# Side-chain swaps in a nanobody against an AcrR family regulator

A glutamate projects from a helix of the target, a bacterial transcriptional regulator of the AcrR family, and the starting nanobody surrounds it with aromatic and hydrogen-bonding side chains. Nearby lie a histidine, a short loop and a stretch of hydrophobic surface bordered by charges.

Target sequence: MSDKFDKQDDALEPVSPTDRRVRADAQRNLDGLLQAAMTVFAESGVDAPVREIAKKAGVGVGTVYRHFSQRSDLIKAVFRREIDACADAASVLAKEHGPGEALAQWMQRYVDFISAKRGLAAALHSGDPAYEALPAYFDKRLRPALESLLGAAAAAGEIRAGVEPNDLLRAVASLCTSANDVGADHSRRMVALLVDGLRYGANRHNHK

Starting nanobody (VHH): EVQLVESGGGLVQAGGSLRLSCVASGISSNNFSMAWYRQPPGNERDWVATIHSGRELYADSVKGRFTVSRDNAKNTLYLQMNSLEPEDTATYYCWDYFTIIWGQGTLVTVSS

The predicted pose of the binder on its target:
Amino acid sequence: MSDKFDKQDDALEPVSPTDRRVRADAQRNLDGLLQAAMTVFAESGVDAPVREIAKKAGVGVGTVYRHFSQRSDLIKAVFRREIDACADAASVLAKEHGPGEALAQWMQRYVDFISAKRGLAAALHSGDPAYEALPAYFDKRLRPALESLLGAAAAAGEIRAGVEPNDLLRAVASLCTSANDVGADHSRRMVALLVDGLRYGANRHNHK
Amino acid sequence: EVQLVESGGGLVQAGGSLRLSCVASGISSNNFSMAWYRQPPGNERDWVATIHSGRELYADSVKGRFTVSRDNAKNTLYLQMNSLEPEDTATYYCWDYFTIIWGQGTLVTVSS
Repeated sequence: MSDKFDKQDDALEPVSPTDRRVRADAQRNLDGLLQAAMTVFAESGVDAPVREIAKKAGVGVGTVYRHFSQRSDLIKAVFRREIDACADAASVLAKEHGPGEALAQWMQRYVDFISAKRGLAAALHSGDPAYEALPAYFDKRLRPALESLLGAAAAAGEIRAGVEPNDLLRAVASLCTSANDVGADHSRRMVALLVDGLRYGANRHNHK
Repeated sequence: EVQLVESGGGLVQAGGSLRLSCVASGISSNNFSMAWYRQPPGNERDWVATIHSGRELYADSVKGRFTVSRDNAKNTLYLQMNSLEPEDTATYYCWDYFTIIWGQGTLVTVSS
């Protein structure tokens, strides 16, 4: 009768196909959970019931609590996910495109980030100091990403010289704020026009 | 155009006081969530103080010495800094949570 006990040792090592499938399902559950949370927060606010997030993600409520002990931990994870995705895209785009095009495409990802953060605004206004590290994290991740893309484009002569990163971020914020009522597609078009101007200006500014 | 413009920085002796201002222009919203951050030379930006719809939050290092306030009519964020120490030397930045923009900063130097 010892054979049945030998068959029950599959839970000890994560090398079986079942264990690999369980790990892949857990990773998809976490990724899906953060995406579902972002969607629910945009629709219902950051105080939305955990049950609604779990339902949208296709998981049980216990799965949500297993990943996040507090609502603020979930909200911070969603914020960090959006910041990291935008920052990480810079190196990918730089490998896939010439410097001017990489900058242009990254600025579109930045517009998407601005649009996404609107769903989290109430958490930032809640008075919970847990969120006060997020603006510094934003600066730490996104400023170097923009500086790298901008520097490469300028060094290659693909945008006009003398573009300051903070001026560009401020200009994009202004274009996106002015277009709040007309939506993200308008913001994308205006930012594309801005970057086209910087690229066209390279021919005039950099050629004497 | 949406802008945050900080002012009021300068050189001050330890124990002295300064008042920083951040004028928000081009913003028509009734945004009530703004903050002060500071970047010491060669370091990352650190949180200093936040105002959220009248609630004031402070980093432990400045609590009791600094006061954040807002004049909604002037669309201006203030930081009153008292009992300044050399460790308070930094470029001070205004942050707006709604537009997610930074100001250009104002330098505060506290000499011993």

Every structure and verdict here comes from computation, and none has been checked by experiment. Residues are numbered sequentially along each chain, without an antibody numbering scheme. Each mutant is built from the best design so far, the incumbent, and compared with it. Swaps are always in the nanobody.

## p.Phe98Arg

Phe98, in CDR3, hydrogen-bonds through its backbone to the target's Lys117. With arginine here, predicted affinity falls.

Arg98 only grazes the target's Lys117 and His125, and the backbone bond is gone. So are the hydrogen bonds from the nanobody's Val2 to the target's Ser174 and from its His52 to the target's Glu132. A positive charge near a lysine may unsettle the loop.

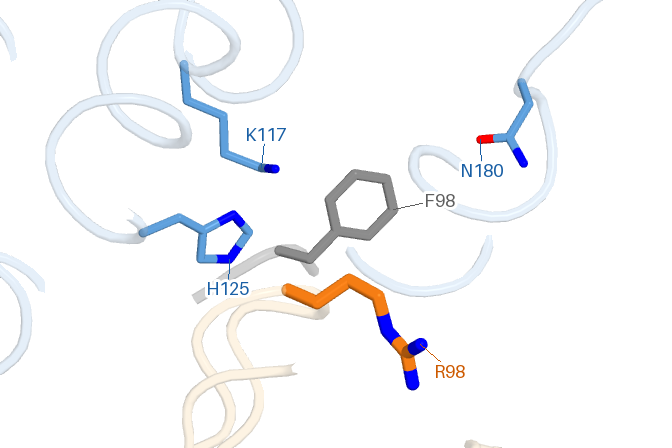
Close-up of p.Phe98Arg with the target's Lys117, His125 and Asn180, showing the old side chain in gray, the new one in orange and target residues in blue. Each close-up shows one of several predicted models, with close polar atoms joined by dashes; the text counts only contacts that most of the models share.

## p.Thr99Trp

The next CDR3 residue, Thr99, lightly brushes the target's Lys117, Ala173 and Thr177. The tryptophan mutant ranks far worse.

No reliable binding mode emerges. Sparse contact need not mean spare room, and the indole is probably too large for this gap.

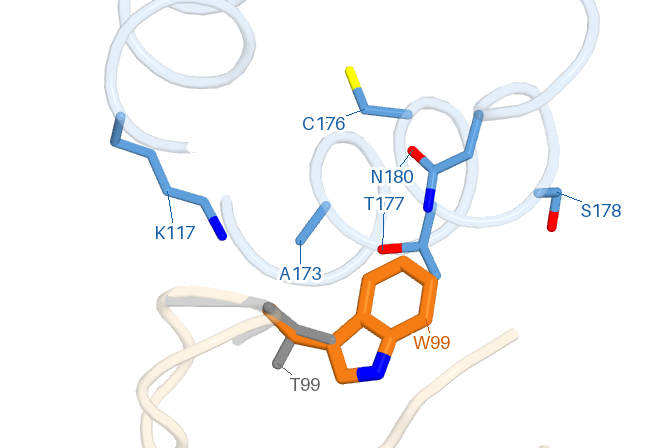
The p.Thr99Trp mutant laid onto the incumbent's pose, near the target's Lys117, Ala173 and Thr177.

## p.Thr50Arg

In CDR2, Thr50 rests against the target's Glu132 and hydrogen-bonds to it. Arginine in its place underperforms badly in silico.

The model cannot place this mutant with confidence. Although arginine and glutamate can form a salt bridge, the long side chain may not fit among the nanobody residues already gathered there.

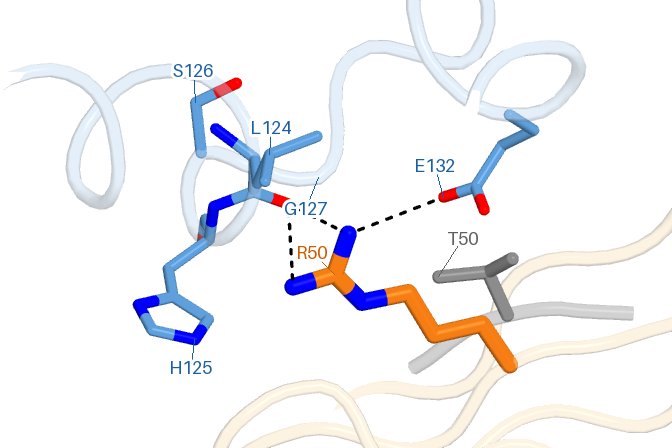
Close-up of p.Thr50Arg with the target's Leu124, His125 and Glu132.

## p.Tyr97Trp

Tyr97, in CDR3, lies against the target's Leu124 and Pro135 and hydrogen-bonds to its Glu132. Tryptophan raises predicted affinity, and this mutant becomes the incumbent.

Trp97 gives up that bond but keeps both packing partners and adds the target's Phe79, His125, Tyr131 and Leu134. Its backbone bonds to the target's Lys117 and His125. Elsewhere in the nanobody, Tyr37 gains a hydrogen bond to the target's Glu132 as His52 loses one. The broader ring probably fills a hydrophobic hollow more completely.

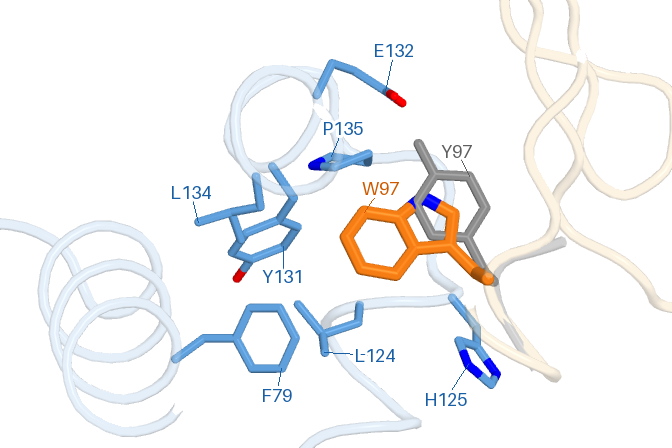
Close-up of p.Tyr97Trp with the target's Phe79, Leu124, His125, Tyr131, Glu132, Leu134 and Pro135.

## p.His52Tyr/p.Ile100Phe

His52, in CDR2, now bonds to the backbone of the target's His125 and touches its Ser126 and Gly127. Ile100, in CDR3, contacts the target's Phe113, Lys117 and Phe138. The double mutant outperforms the incumbent in silico, and both swaps are carried forward.

Tyr52 lies along the target from Ser126 to Asp128, while Phe100 extends its position's reach to the target's Phe79 and Leu124. The nanobody's Tyr37 and Thr50 each lose a hydrogen bond to the target's Glu132. Wider aromatic packing may outweigh those losses, but neither swap can be credited alone.

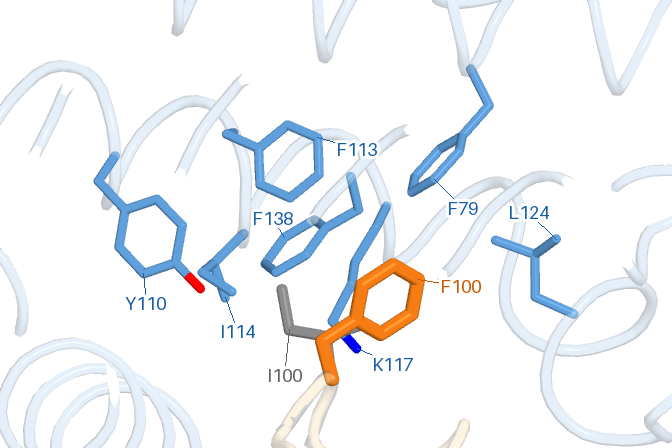
Close-up of p.Ile100Phe with the target's Phe79, Phe113, Lys117, Leu124 and Phe138.

## p.Thr99Gly/p.Phe100Ile

Thr99 makes only glancing contact with the target's Ala173, whereas Phe100 nestles among its Phe79, Phe113, Lys117, Leu124 and Phe138. Predicted affinity falls sharply when they become glycine and isoleucine.

Gly99 still just reaches Ala173, and Ile100 retains only Lys117 and Phe138 as partners. The nanobody's Phe98 also leaves the target's His125. Reduced packing and a more flexible loop could both contribute.

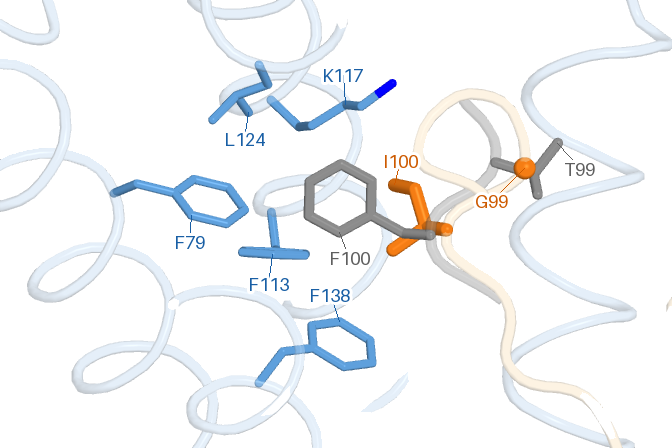
Close-up of p.Thr99Gly/p.Phe100Ile with the target's Phe79, Phe113, Lys117, Leu124 and Phe138.

## p.Ile101Pro

Ile101, at the end of CDR3, leans on the target's Arg170. Proline here ranks much worse than the incumbent.

The prediction settles on no convincing complex. Proline restricts the backbone and removes its amide hydrogen, which could distort the loop that presents the nanobody's Trp97 and Phe100.

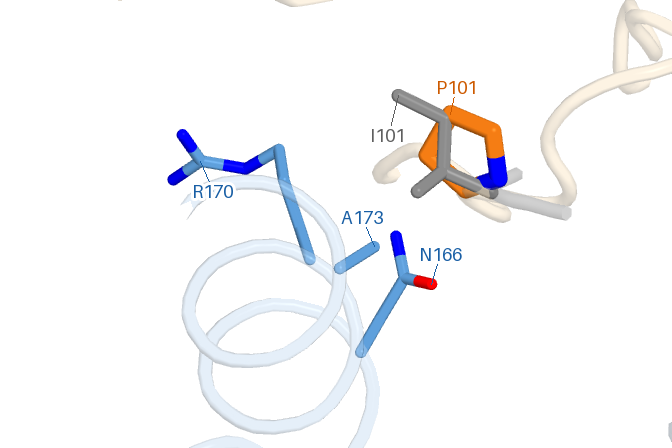
The p.Ile101Pro mutant laid onto the incumbent's pose, beside the target's Asn166, Arg170 and Ala173.

## p.Phe100Leu

This swap changes only Phe100, the ring that meets the target's Phe79, Phe113, Lys117, Leu124 and Phe138. Predicted affinity is essentially unchanged, and the incumbent stays.

Leu100 holds on to Phe113, Lys117 and Phe138 on the target but lets go of the other partners. Aromaticity therefore seems dispensable here, provided that a sizeable hydrophobic side chain reaches the same patch.

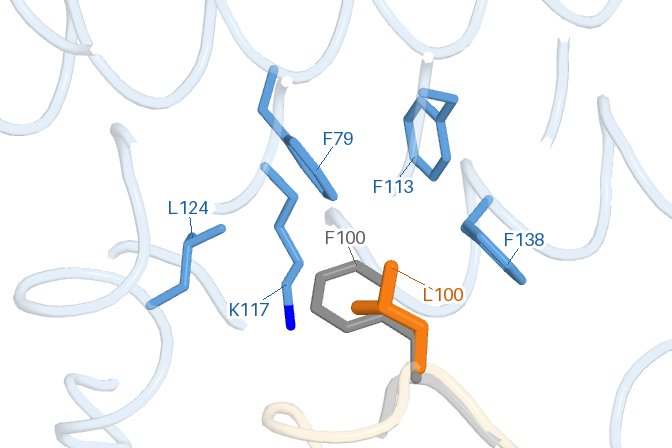
Close-up of p.Phe100Leu with the target's Phe79, Phe113, Lys117, Leu124 and Phe138.

## p.Ser33His/p.Phe100Glu

Ser33, in CDR1, touches the target's His125 and hydrogen-bonds to the backbone there and at Gly127. Phe100 occupies the target's phenylalanine-rich patch. With histidine and glutamate in their places, the mutant underperforms by a wide margin in silico.

It yields no trustworthy pose. Burying a carboxylate among phenylalanines is likely to be costly, even near the target's Lys117, and histidine may crowd the space that serine fits. Either swap could be responsible.

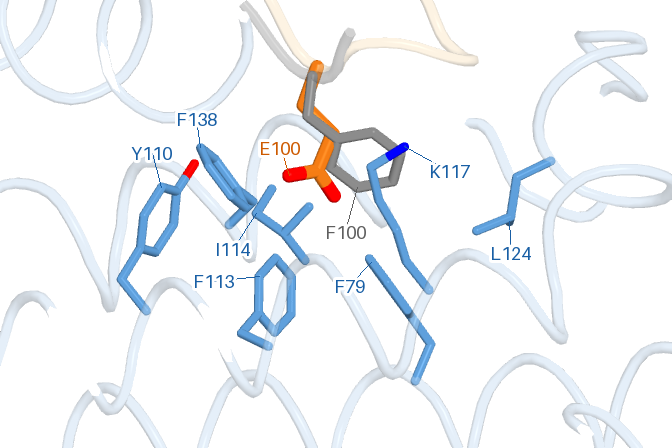
Close-up of p.Phe100Glu laid onto the incumbent's pose, among the target's Phe79, Phe113, Lys117, Leu124 and Phe138.

## p.Phe100Val/p.Ile101Lys

Phe100 sits in that same patch, and its neighbor Ile101 contacts the target's Arg170. The valine and lysine combination ranks worse.

The nanobody docks differently, with Val100 against the target's Pro135 and Ala136 and Lys101 lacking a consistent partner. Valine may be too short to anchor the original arrangement, or lysine may be repelled by the arginine.

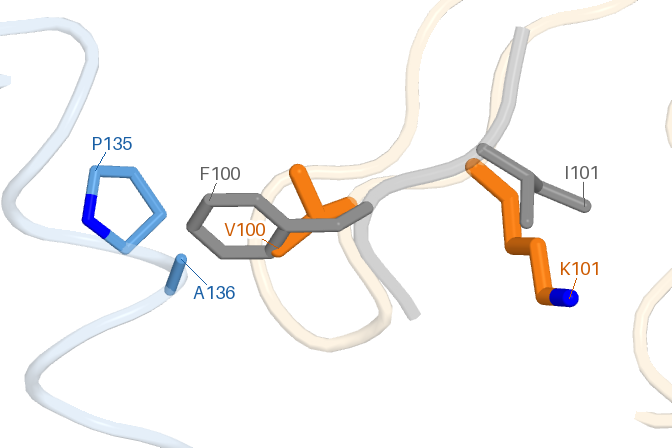
Close-up of p.Phe100Val/p.Ile101Lys with the incumbent laid onto the new pose, beside the target's Pro135 and Ala136.

## p.Leu57Asp

Leu57, in CDR2, rests on Pro129 in the target's loop. The aspartate mutant ranks about level with the incumbent and is not kept.

Asp57 maintains the proline contact, and the nanobody's Trp97 regains a backbone bond to the target's His125. Tolerance of a charge suggests that position 57 is fairly exposed to solvent.

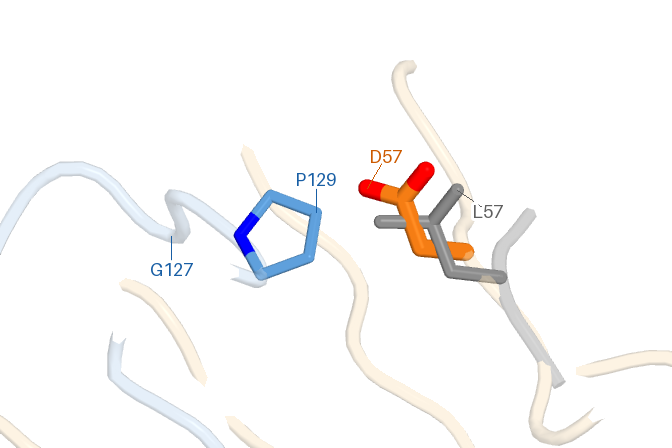
Close-up of p.Leu57Asp with the target's Gly127 and Pro129.

## p.Trp95Val

At the base of CDR3, Trp95 covers the target's Pro135 and Phe138. Shrinking it to valine brings a steep fall in predicted affinity.

Val95 scarcely reaches the proline. The nanobody's Phe100 trades the target's Leu124 for Pro135, and its Arg45 stops packing against the target's Asp139. The indole probably both supplies contact surface and props up its neighbors.

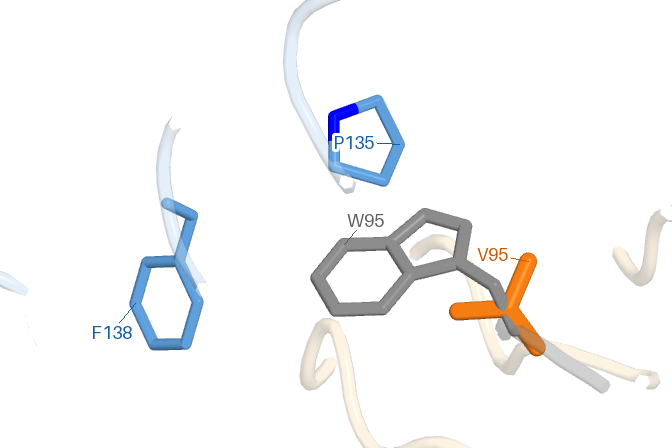
Close-up of p.Trp95Val with the target's Pro135 and Phe138.

## p.Trp97Val/p.Phe100Val

Trp97 contacts the target's Leu124, Tyr131, Leu134 and Pro135, while Phe100 fills the adjoining patch around its Phe113 and Phe138. Valine at both positions ranks far worse.

No dependable docking is found. Two short side chains presumably leave too much hydrophobic surface uncovered, though the loss cannot be divided between them.

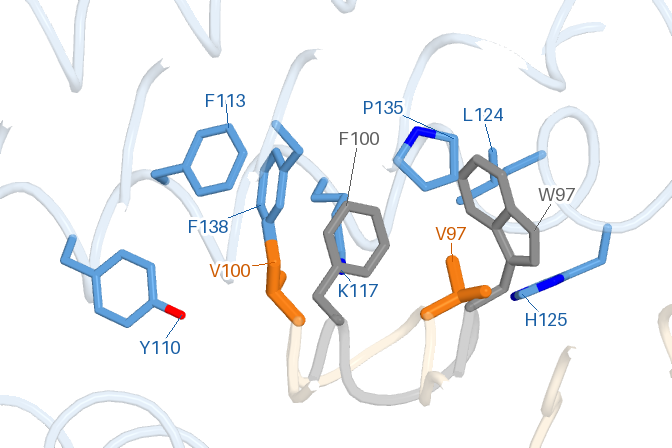
Close-up of p.Trp97Val/p.Phe100Val with the target's Phe113, Leu124, His125, Pro135 and Phe138.

## p.Trp97Phe

Here Trp97 alone changes, where it meets the target's Leu124, Tyr131, Leu134 and Pro135. Phenylalanine underperforms in silico.

Of those partners, Phe97 keeps only Pro135. Since tyrosine also ranks below tryptophan at this position, the hollow seems to need the reach of the double ring.

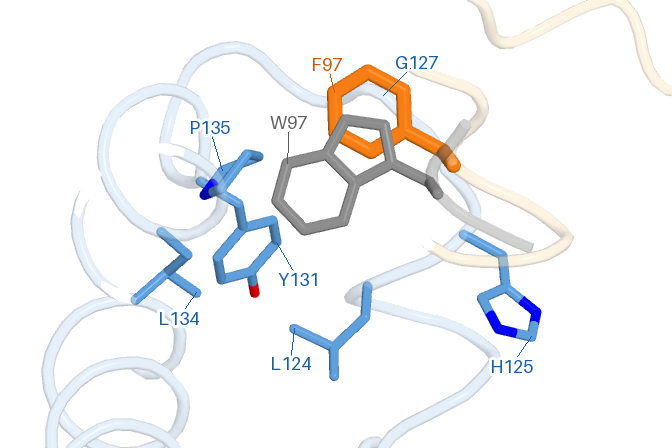
Close-up of p.Trp97Phe with the target's Leu124, Tyr131, Leu134 and Pro135.

## p.Leu57Ser

Leu57, still lying on the target's Pro129, is exchanged for serine. Predicted affinity rises, and the mutant takes over as incumbent.

Ser57 hardly contacts the proline, and the nanobody's Trp97 recovers its backbone bond to the target's His125. That bond also appears with Asp57, which brings no gain, so the contacts do not explain the result. A small, neutral side chain may simply sit more easily beside the loop.

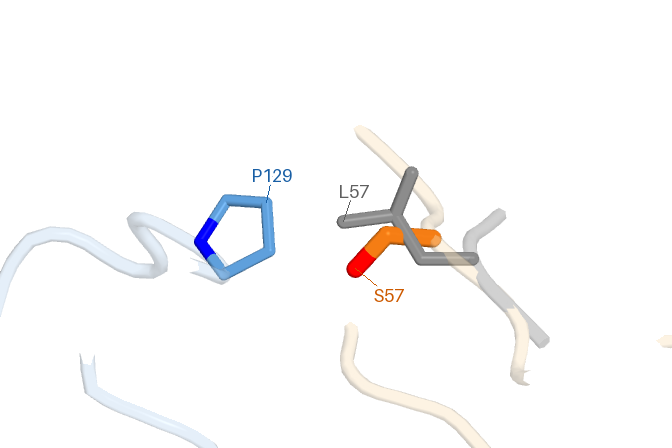
Close-up of p.Leu57Ser with the target's Pro129.

## The design with p.His52Tyr/p.Leu57Ser/p.Tyr97Trp/p.Ile100Phe

This is the best design overall. It ranks far better than the starting nanobody, and its interface is predicted with confidence.

Final sequence: EVQLVESGGGLVQAGGSLRLSCVASGISSNNFSMAWYRQPPGNERDWVATIYSGRESYADSVKGRFTVSRDNAKNTLYLQMNSLEPEDTATYYCWDWFTFIWGQGTLVTVSS

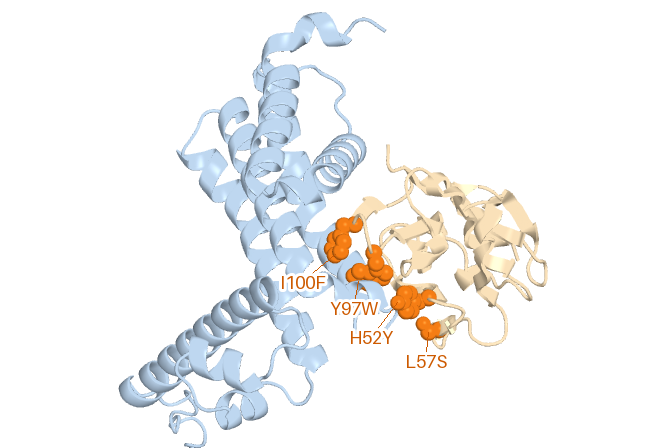
The whole final complex, with the target in pale blue, the nanobody in pale orange and side chains that differ from the start as orange spheres.

## What this target wants

The predictions favor a hydrophobic core built from the nanobody's CDR3. Trp95 covers the target's Pro135 and Phe138, and Trp97 fits among its Leu124, Tyr131 and Pro135. Position 100 suits phenylalanine or leucine, facing the target's Phe113, Lys117 and Phe138. Phe98 is worth retaining, with its backbone bond to the target's Lys117.

In CDR2, the modelled preference is for a small, neutral serine at 57. Tyr52 lies along the target from His125 to Gly127, although its separate contribution is untested. The framework supplies contacts that no swap probes directly: the nanobody's Tyr37 and Trp47 meet the target's Glu132, while its Glu44 and Arg45 form salt bridges with the target's Lys140 and Asp139, respectively.

The predictions argue against shrinking Trp95 or Trp97, and against arginine at 50 or 98, tryptophan at 99 and proline at 101. Valine, glutamate and a return to isoleucine at 100 also fare poorly, though each only alongside another swap. Overall, the predictions favor filling the target's hydrophobic surface, even at the cost of some hydrogen bonds to its Glu132.